# A minibinder for a Flavobacteriaceae lipocalin-like protein

The target is a lipocalin-like domain-containing protein from Flavobacteriaceae.

Target sequence: MKKLLYFTFIVLFALTSCNTNNKQNDTQTEPQQATKEYTLEGAWEIDSYINYRGNGIVDTIKSSNEIKQRKMFSKTKVMWSKLRTWDSLDWFGVGDYTFKDGILTEKLDYGSKPLNKRLKISNKWNFNIIISKDKFTQIEVDSLGNYIYAENYIRVD

Starting binder: MISEEEIERLLAEYAAALDEIEEEFGPVPYVSNSYLYAKELANEGQYEEAREYLEEAERYYRSLQ

Modelled complex:
Amino acid sequence: MKKLLYFTFIVLFALTSCNTNNKQNDTQTEPQQATKEYTLEGAWEIDSYINYRGNGIVDTIKSSNEIKQRKMFSKTKVMWSKLRTWDSLDWFGVGDYTFKDGILTEKLDYGSKPLNKRLKISNKWNFNIIISKDKFTQIEVDSLGNYIYAENYIRVD
Amino acid sequence: MISEEEIERLLAEYAAALDEIEEEFGPVPYVSNSYLYAKELANEGQYEEAREYLEEAERYYRSLQ
């Protein structure tokens, strides 16, 4: 038996989608340009990941040759692909999205084999979005509105 | 004090466990990010810090069960 497998018994696997009906209750009035609304449309490359550890501690993990991720949005469709060189899994997903009032909602239709297993149980995700012309941050929050982790993207198209 | 070889072995064991979890239950980004962060610490020669971070990530994962 492996020493690190003590956590193989998962009661909830919704780490990425803690069925959060997150209202933007921590909204500060970010000074967006009054004359311009930014769109997710286009292609984006992962720049870094963030884990929020609590107590104000934030861990930032830059992208590298060991992990690459691209996310693409058309007018109504989203797709993303992740390459990780240390494991045997493929990760990609395809679906529909909406973006309104700083909230990205994704409904994924299909993807790689491990994702498809997950989609049989839950296929919707909500994220808080902070966006400018050439960058966006995708934030997962828990049911209390606390930040769990984030993904920072840079526009490539 | 943990050696480079020991932390590399621990990272490999963590990656294998993570692979099994994600294959069965889907993505767990906080935990996979923790693996990446620990690898970065180890690459910088901070072996004890890498080990401690993996332990914190394991505690986080257990708290969700």

All structures and binding effects described here are computed, and none has been measured.

## Along the target's strands

What does G26Y/E40D do to the starting binder? It is predicted to destabilize the complex. Tyr26, replacing a loop glycine, lies against target Arg53, and Asp40 in helix 2 pairs with target Arg118. But the binder shifts, and its Tyr35 leaves target Trp86 while its Tyr53 loses a hydrogen bond to target Asp59. These losses may outweigh the new contacts.

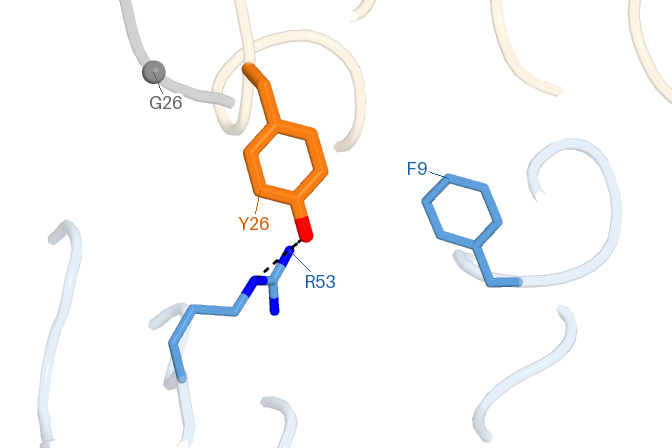
G26Y near target Phe9 and Arg53, with the old binder laid onto the new pose (old side chain gray, new one orange, target residues blue). Here and below, any dashes link polar atoms that lie close in one sampled model; the text goes by what most predictions agree on, which may be fewer bonds.

How does Y30H fare in helix 2? Computed binding goes down, and the mutant cannot be placed reliably. Binder Tyr30 rests against target Asn51 and Ile148, and makes a backbone hydrogen bond with Asn51. The smaller, more polar histidine probably covers this surface less well.

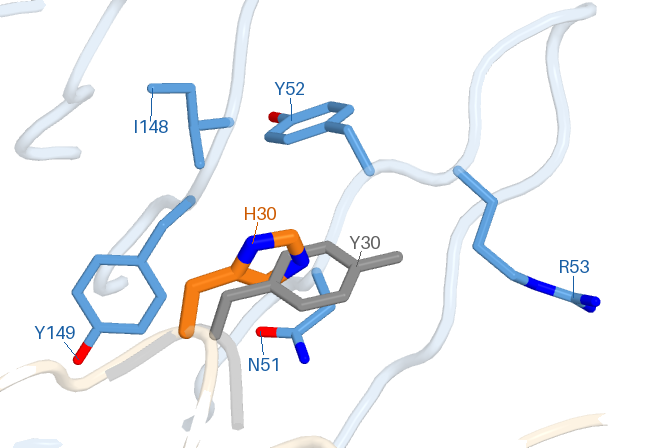
Y30H with target Asn51, Tyr52, Arg53, Ile148 and Tyr149.

What comes of Y53R/Q65M, toward the binder's C-terminus? Predicted binding is about the same, so the starting design remains the current lead. In helix 3, Arg53 replaces the tyrosine's hydrogen bond to target Asp59 with a salt bridge, and touches target Val58 instead of target Arg53. The terminal Met65 reaches target Phe7. One way of engaging Asp59 may simply substitute for another.

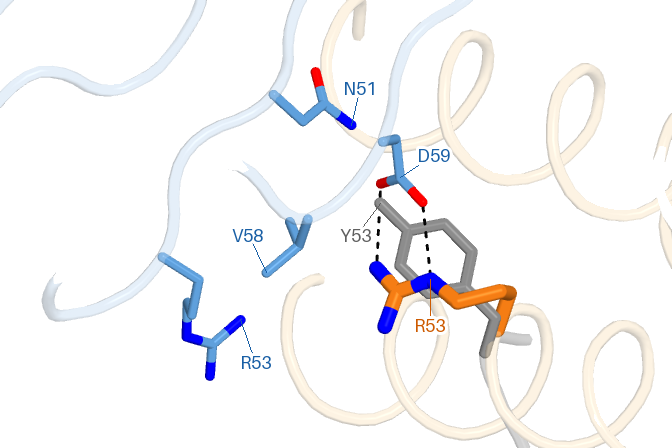
Y53R with target Asn51, Arg53, Val58 and Asp59.

What happens with P29H, early in helix 2? The result is a large predicted loss, with no dependable binding position. Binder Pro29 sits against target Tyr149. Proline suits the first turn of a helix and offers a compact nonpolar surface to an aromatic ring, and histidine may give up both advantages.

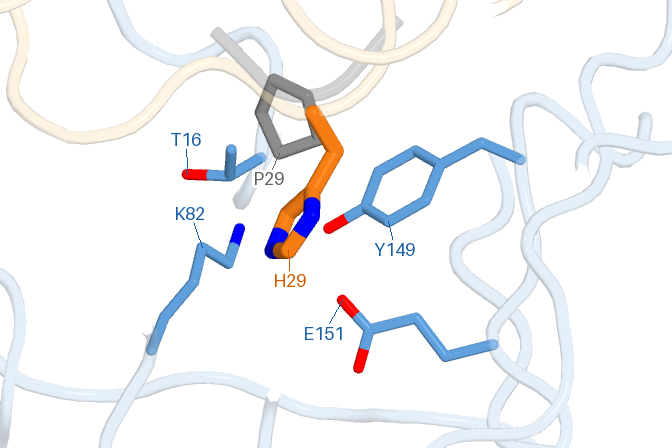
P29H laid onto the earlier pose, with target Thr16, Lys82, Tyr149 and Glu151.

## Helix 1 and the neighboring helices

How does the complex respond to D19I/E22K/E40D? Computed binding drops sharply, and the model finds no convincing arrangement. In helix 1, Asp19 hydrogen-bonds to target Ser88 and touches Leu89, while Glu22 forms a salt bridge with target Arg84 and lies against Trp91. Both acids are near target Asp87, so replacing them could ease repulsion, but Lys22 would face the positive Arg84. That is a plausible cause, though the three substitutions are not separated.

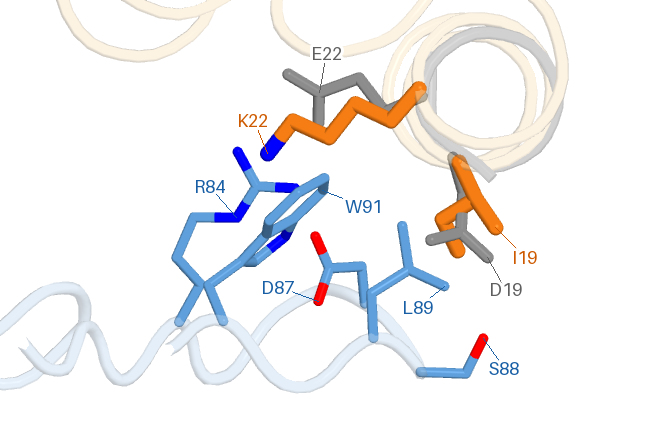
E22K and D19I laid onto the earlier pose, with target Arg84, Asp87, Ser88, Leu89 and Trp91.

What about N33S/E56A? This pair is predicted to destabilize the complex greatly, leaving its geometry uncertain. Asn33 in helix 2 fits against target Tyr49 and Asn51 and hydrogen-bonds to the latter, whereas Glu56 in helix 3 only grazes target Arg53. Serine may be too short to do the asparagine's job, although Ala56 could also contribute.

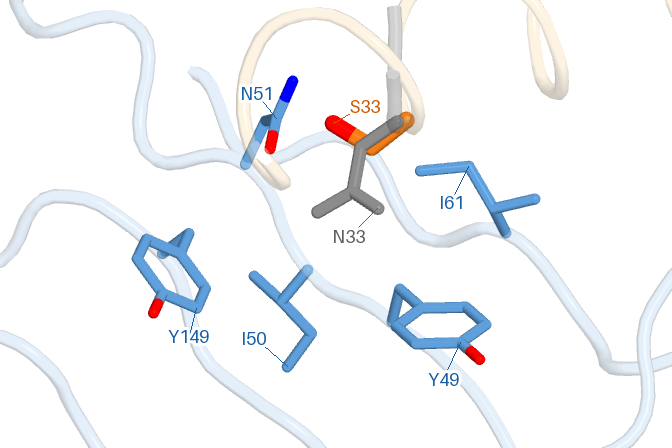
N33S laid onto the earlier pose, with target Tyr49, Ile50, Asn51, Ile61 and Tyr149.

Where does A17K/I21A/L64Y leave the binder? It suffers a large predicted loss and has no reliable placement. Ala17 and Ile21 in helix 1 contact target Leu4 and Phe7, respectively, and Leu64 in helix 3 brushes target Leu12. Adding charge and removing nonpolar bulk could spoil these contacts or the packing between the binder's own helices.

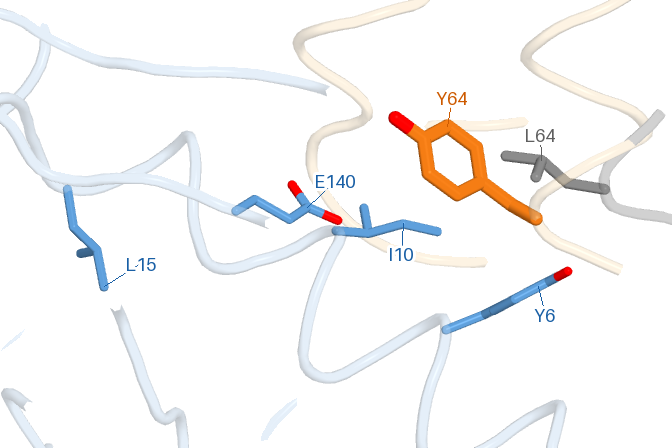
L64Y with target Tyr6, Ile10, Leu15 and Glu140.

What is the effect of D19K/E40Q? It brings a predicted gain, and this mutant becomes the current lead. Binder Lys19 keeps the contact with target Leu89 and no longer sets a negative charge beside Asp87. Binder Glu40 hardly met target Thr60 and Ile61, but Gln40 hydrogen-bonds to the backbone of target Lys62. Unlike a carboxylate, its amide can donate a hydrogen bond as well as accept one. Either substitution, or both, could account for the gain.

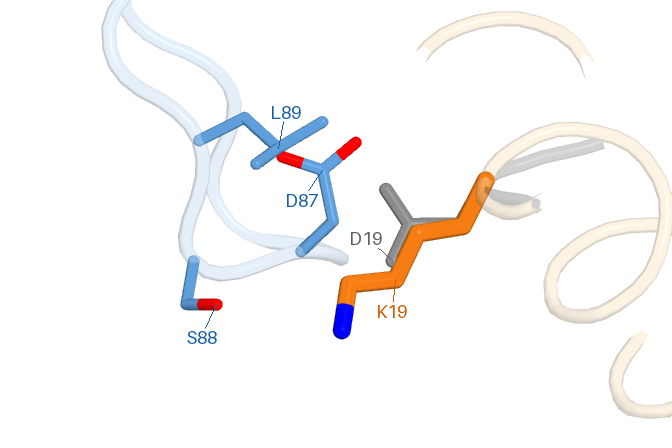
D19K with target Asp87, Ser88 and Leu89.

## Around target Arg84, Trp86 and Arg53

What does S32Q do in helix 2? It is predicted to stabilize the complex greatly, and it joins Lys19 and Gln40 in the current lead. Serine only skimmed target Arg84. The longer glutamine hydrogen-bonds to target Lys82 and Arg84 and lies against Trp86, so reach combined with a polar tip seems to suit this site. Elsewhere, binder Tyr30 gains a hydrogen bond to the backbone of target Tyr52, and binder Leu64 meets target Ile148.

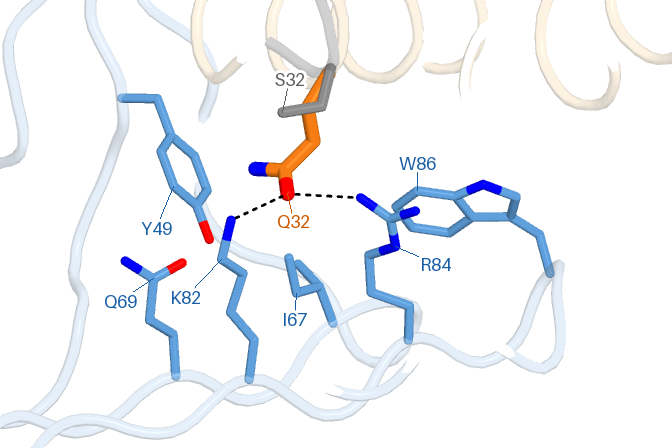
S32Q with target Tyr49, Ile67, Gln69, Lys82, Arg84 and Trp86.

How does P27L/Q32I/Q40M compare? Computed binding falls steeply. The binder shifts, and Leu27 in its loop keeps target Trp91 while exchanging Leu115 for Trp80 and Lys82. Binder Ile32 still touches target Trp86 but cannot hydrogen-bond to Lys82 or Arg84, and Met40 has no lasting partner. The salt bridge from binder Glu24 to target Lys117 also goes. The extra nonpolar contact apparently does not repay the lost polar bonds.

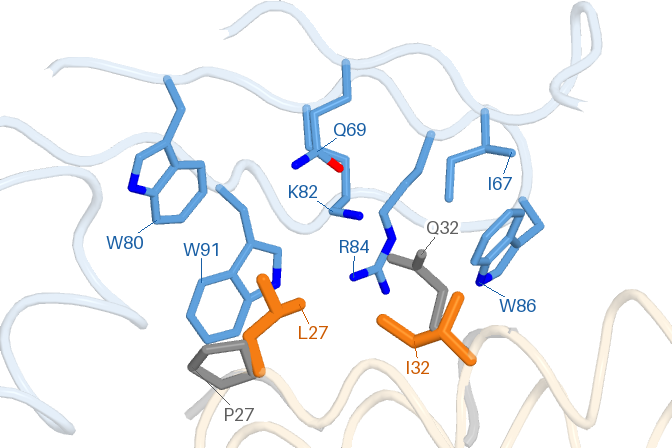
Q32I and P27L with target Ile67, Gln69, Trp80, Lys82, Arg84, Trp86 and Trp91.

What follows from Y60M in helix 3? The outcome is a predicted loss. Binder Tyr60 spans target Tyr52, Arg53 and Gly54, while methionine reaches only Arg53. The hydrogen bond from binder Tyr30 to target Tyr52 disappears, as does a salt bridge between binder Glu56 and target Arg53. A broad ring may steady this patch better than a flexible chain.

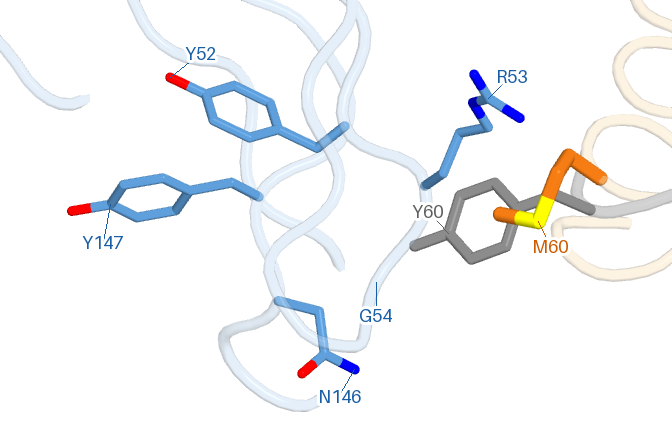
Y60M with target Tyr52, Arg53, Gly54, Asn146 and Tyr147.

What does E22W/L36F/Q40I do? It is predicted to destabilize the complex severely, and no trustworthy arrangement emerges. Trp22 cannot form the salt bridge to target Arg84, and the side chain of Ile40 cannot hydrogen-bond to the backbone of target Lys62. Phe36 may also crowd the space that leucine fills against target Tyr49 and Trp86. Any of these could be responsible.

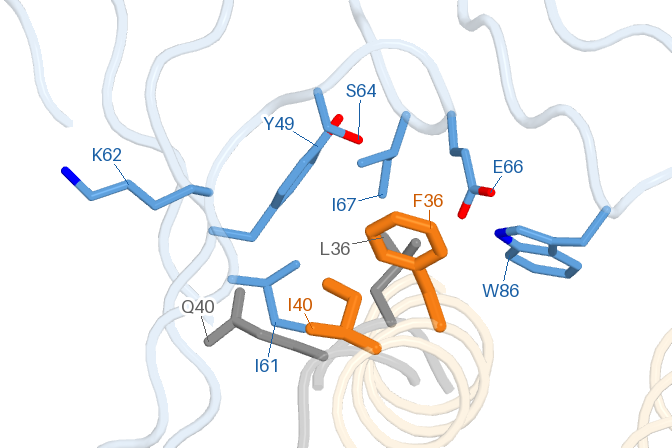
L36F and Q40I with target Tyr49, Ile61, Lys62, Ser64, Glu66, Ile67 and Trp86.

## The flanks and center of the binding face

How does Y61F fare near the end of helix 3? Computed binding is essentially unchanged, and the current lead keeps its tyrosine. Tyr61 has only glancing contact with target Thr8 and Phe9, whereas Phe61 settles against target Thr8 and Leu12. Helix 1 also picks up contacts with target Lys2 and Tyr6. Extra contact with this N-terminal stretch seems to count for little.

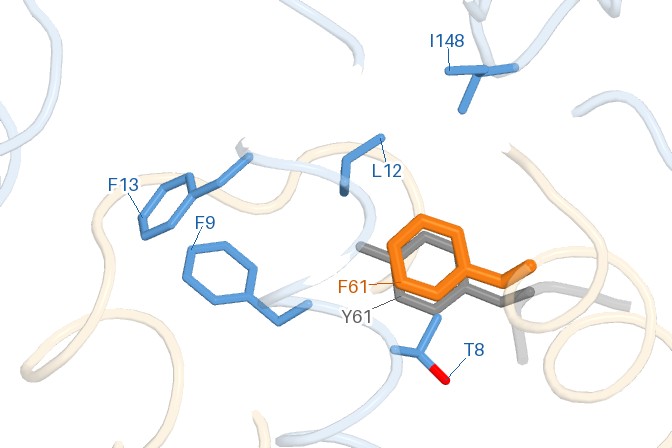
Y61F with target Thr8, Phe9, Leu12, Phe13 and Ile148.

What comes of L18F/Y37L/E44A? Computed binding goes up, and all three substitutions enter the current lead. Neither Phe18 in helix 1 nor Ala44 in helix 2 holds a steady target contact, and Leu37 keeps target Asp59 and Ile61 but gives up Thr60. The binder shifts, bringing its Gln32 against target Ile67 and Arg84 and its Leu36 against target Ile61, while its Tyr30 and Ser34 lose hydrogen bonds to target Tyr52 and Asn51, respectively. Helix 2 may sit more snugly, but the contacts do not clearly explain the gain.

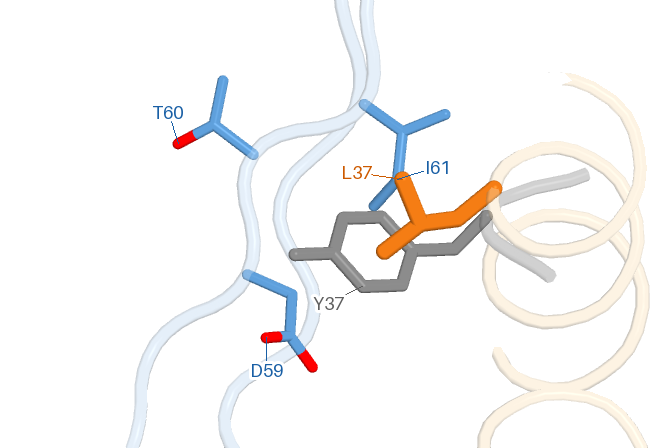
Y37L with target Asp59, Thr60 and Ile61.

What happens with A15M/E56M? The pair gives a predicted loss. Met15 in helix 1 reaches target Trp86, which alanine scarcely touched, but binder Lys39 loses its contact with that ring. Met56 lies against target Arg53 as glutamate did, without the complementary charge. Competition for Trp86 or weaker attraction to Arg53 might outweigh the restored hydrogen bond from binder Ser34 to target Asn51.

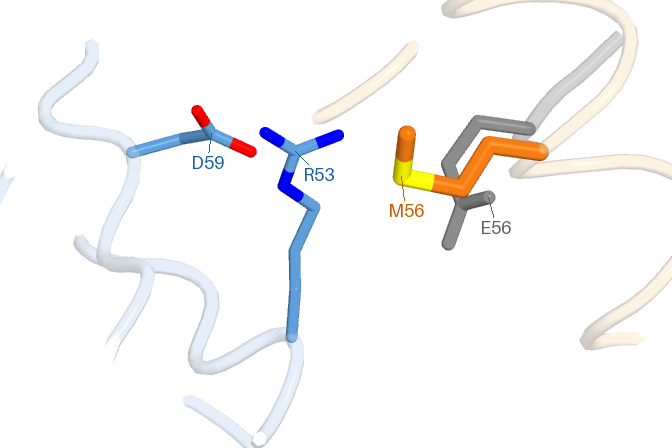
E56M with target Arg53 and Asp59.

What is the effect of N33W/K39M in helix 2? Computed binding goes far down, and the binder's position becomes uncertain. Tryptophan is probably too bulky for the space Asn33 occupies against target Tyr49 and Asn51, and methionine cannot keep Lys39's salt bridge to target Glu66. Position 33 has fared badly with both a smaller and a larger residue, which suggests a close fit, though neither was tested alone.

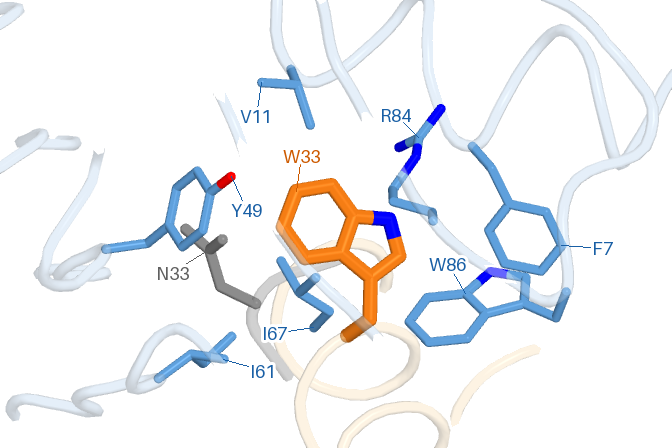
N33W laid out with target Phe7, Val11, Tyr49, Ile61, Ile67, Arg84 and Trp86.

## What this target wants from a binder

The best design carries L18F/D19K/S32Q/Y37L/E40Q/E44A. It is predicted to bind far better than the starting design, and its interface is modelled with confidence.

Final binder: MISEEEIERLLAEYAAAFKEIEEEFGPVPYVQNSYLLAKQLANAGQYEEAREYLEEAERYYRSLQ

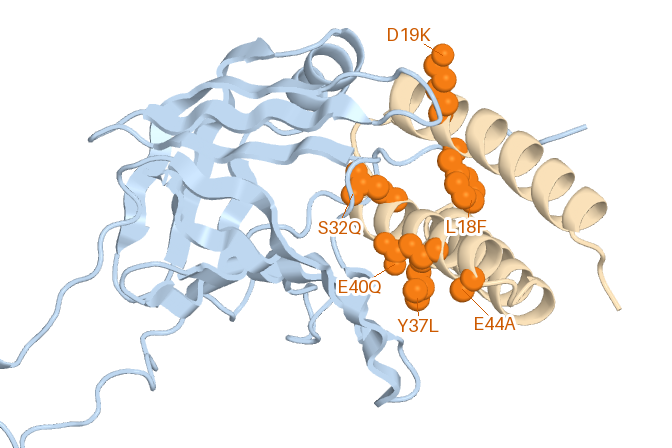
The final complex, with the target pale blue, the binder pale orange and side chains that differ from the start as orange spheres.

The predictions favor a binder anchored by helix 2. The clearest single-substitution evidence supports Gln32, whose amide reaches target Lys82 and Arg84, along with compact Pro29 against target Tyr149 and aromatic Tyr30 against target Asn51 and Ile148. In helix 3, tyrosine at position 60 is preferred to methionine.

Combined mutants give less direct support to binder Asn33 at target Asn51, leucines 36 and 37 around target Ile61, and Gln40 at the backbone of target Lys62. They also suggest matching charges, with binder Glu22 facing target Arg84, Lys39 facing target Glu66, Glu56 near target Arg53, and lysine in place of an acid at position 19 near target Asp87.

The predictions argue against replacing these polar partners with hydrophobic residues, resizing binder Asn33, or adding contacts at the expense of existing hydrogen bonds. Extra contact with the target's N-terminal stretch brings no clear predicted benefit.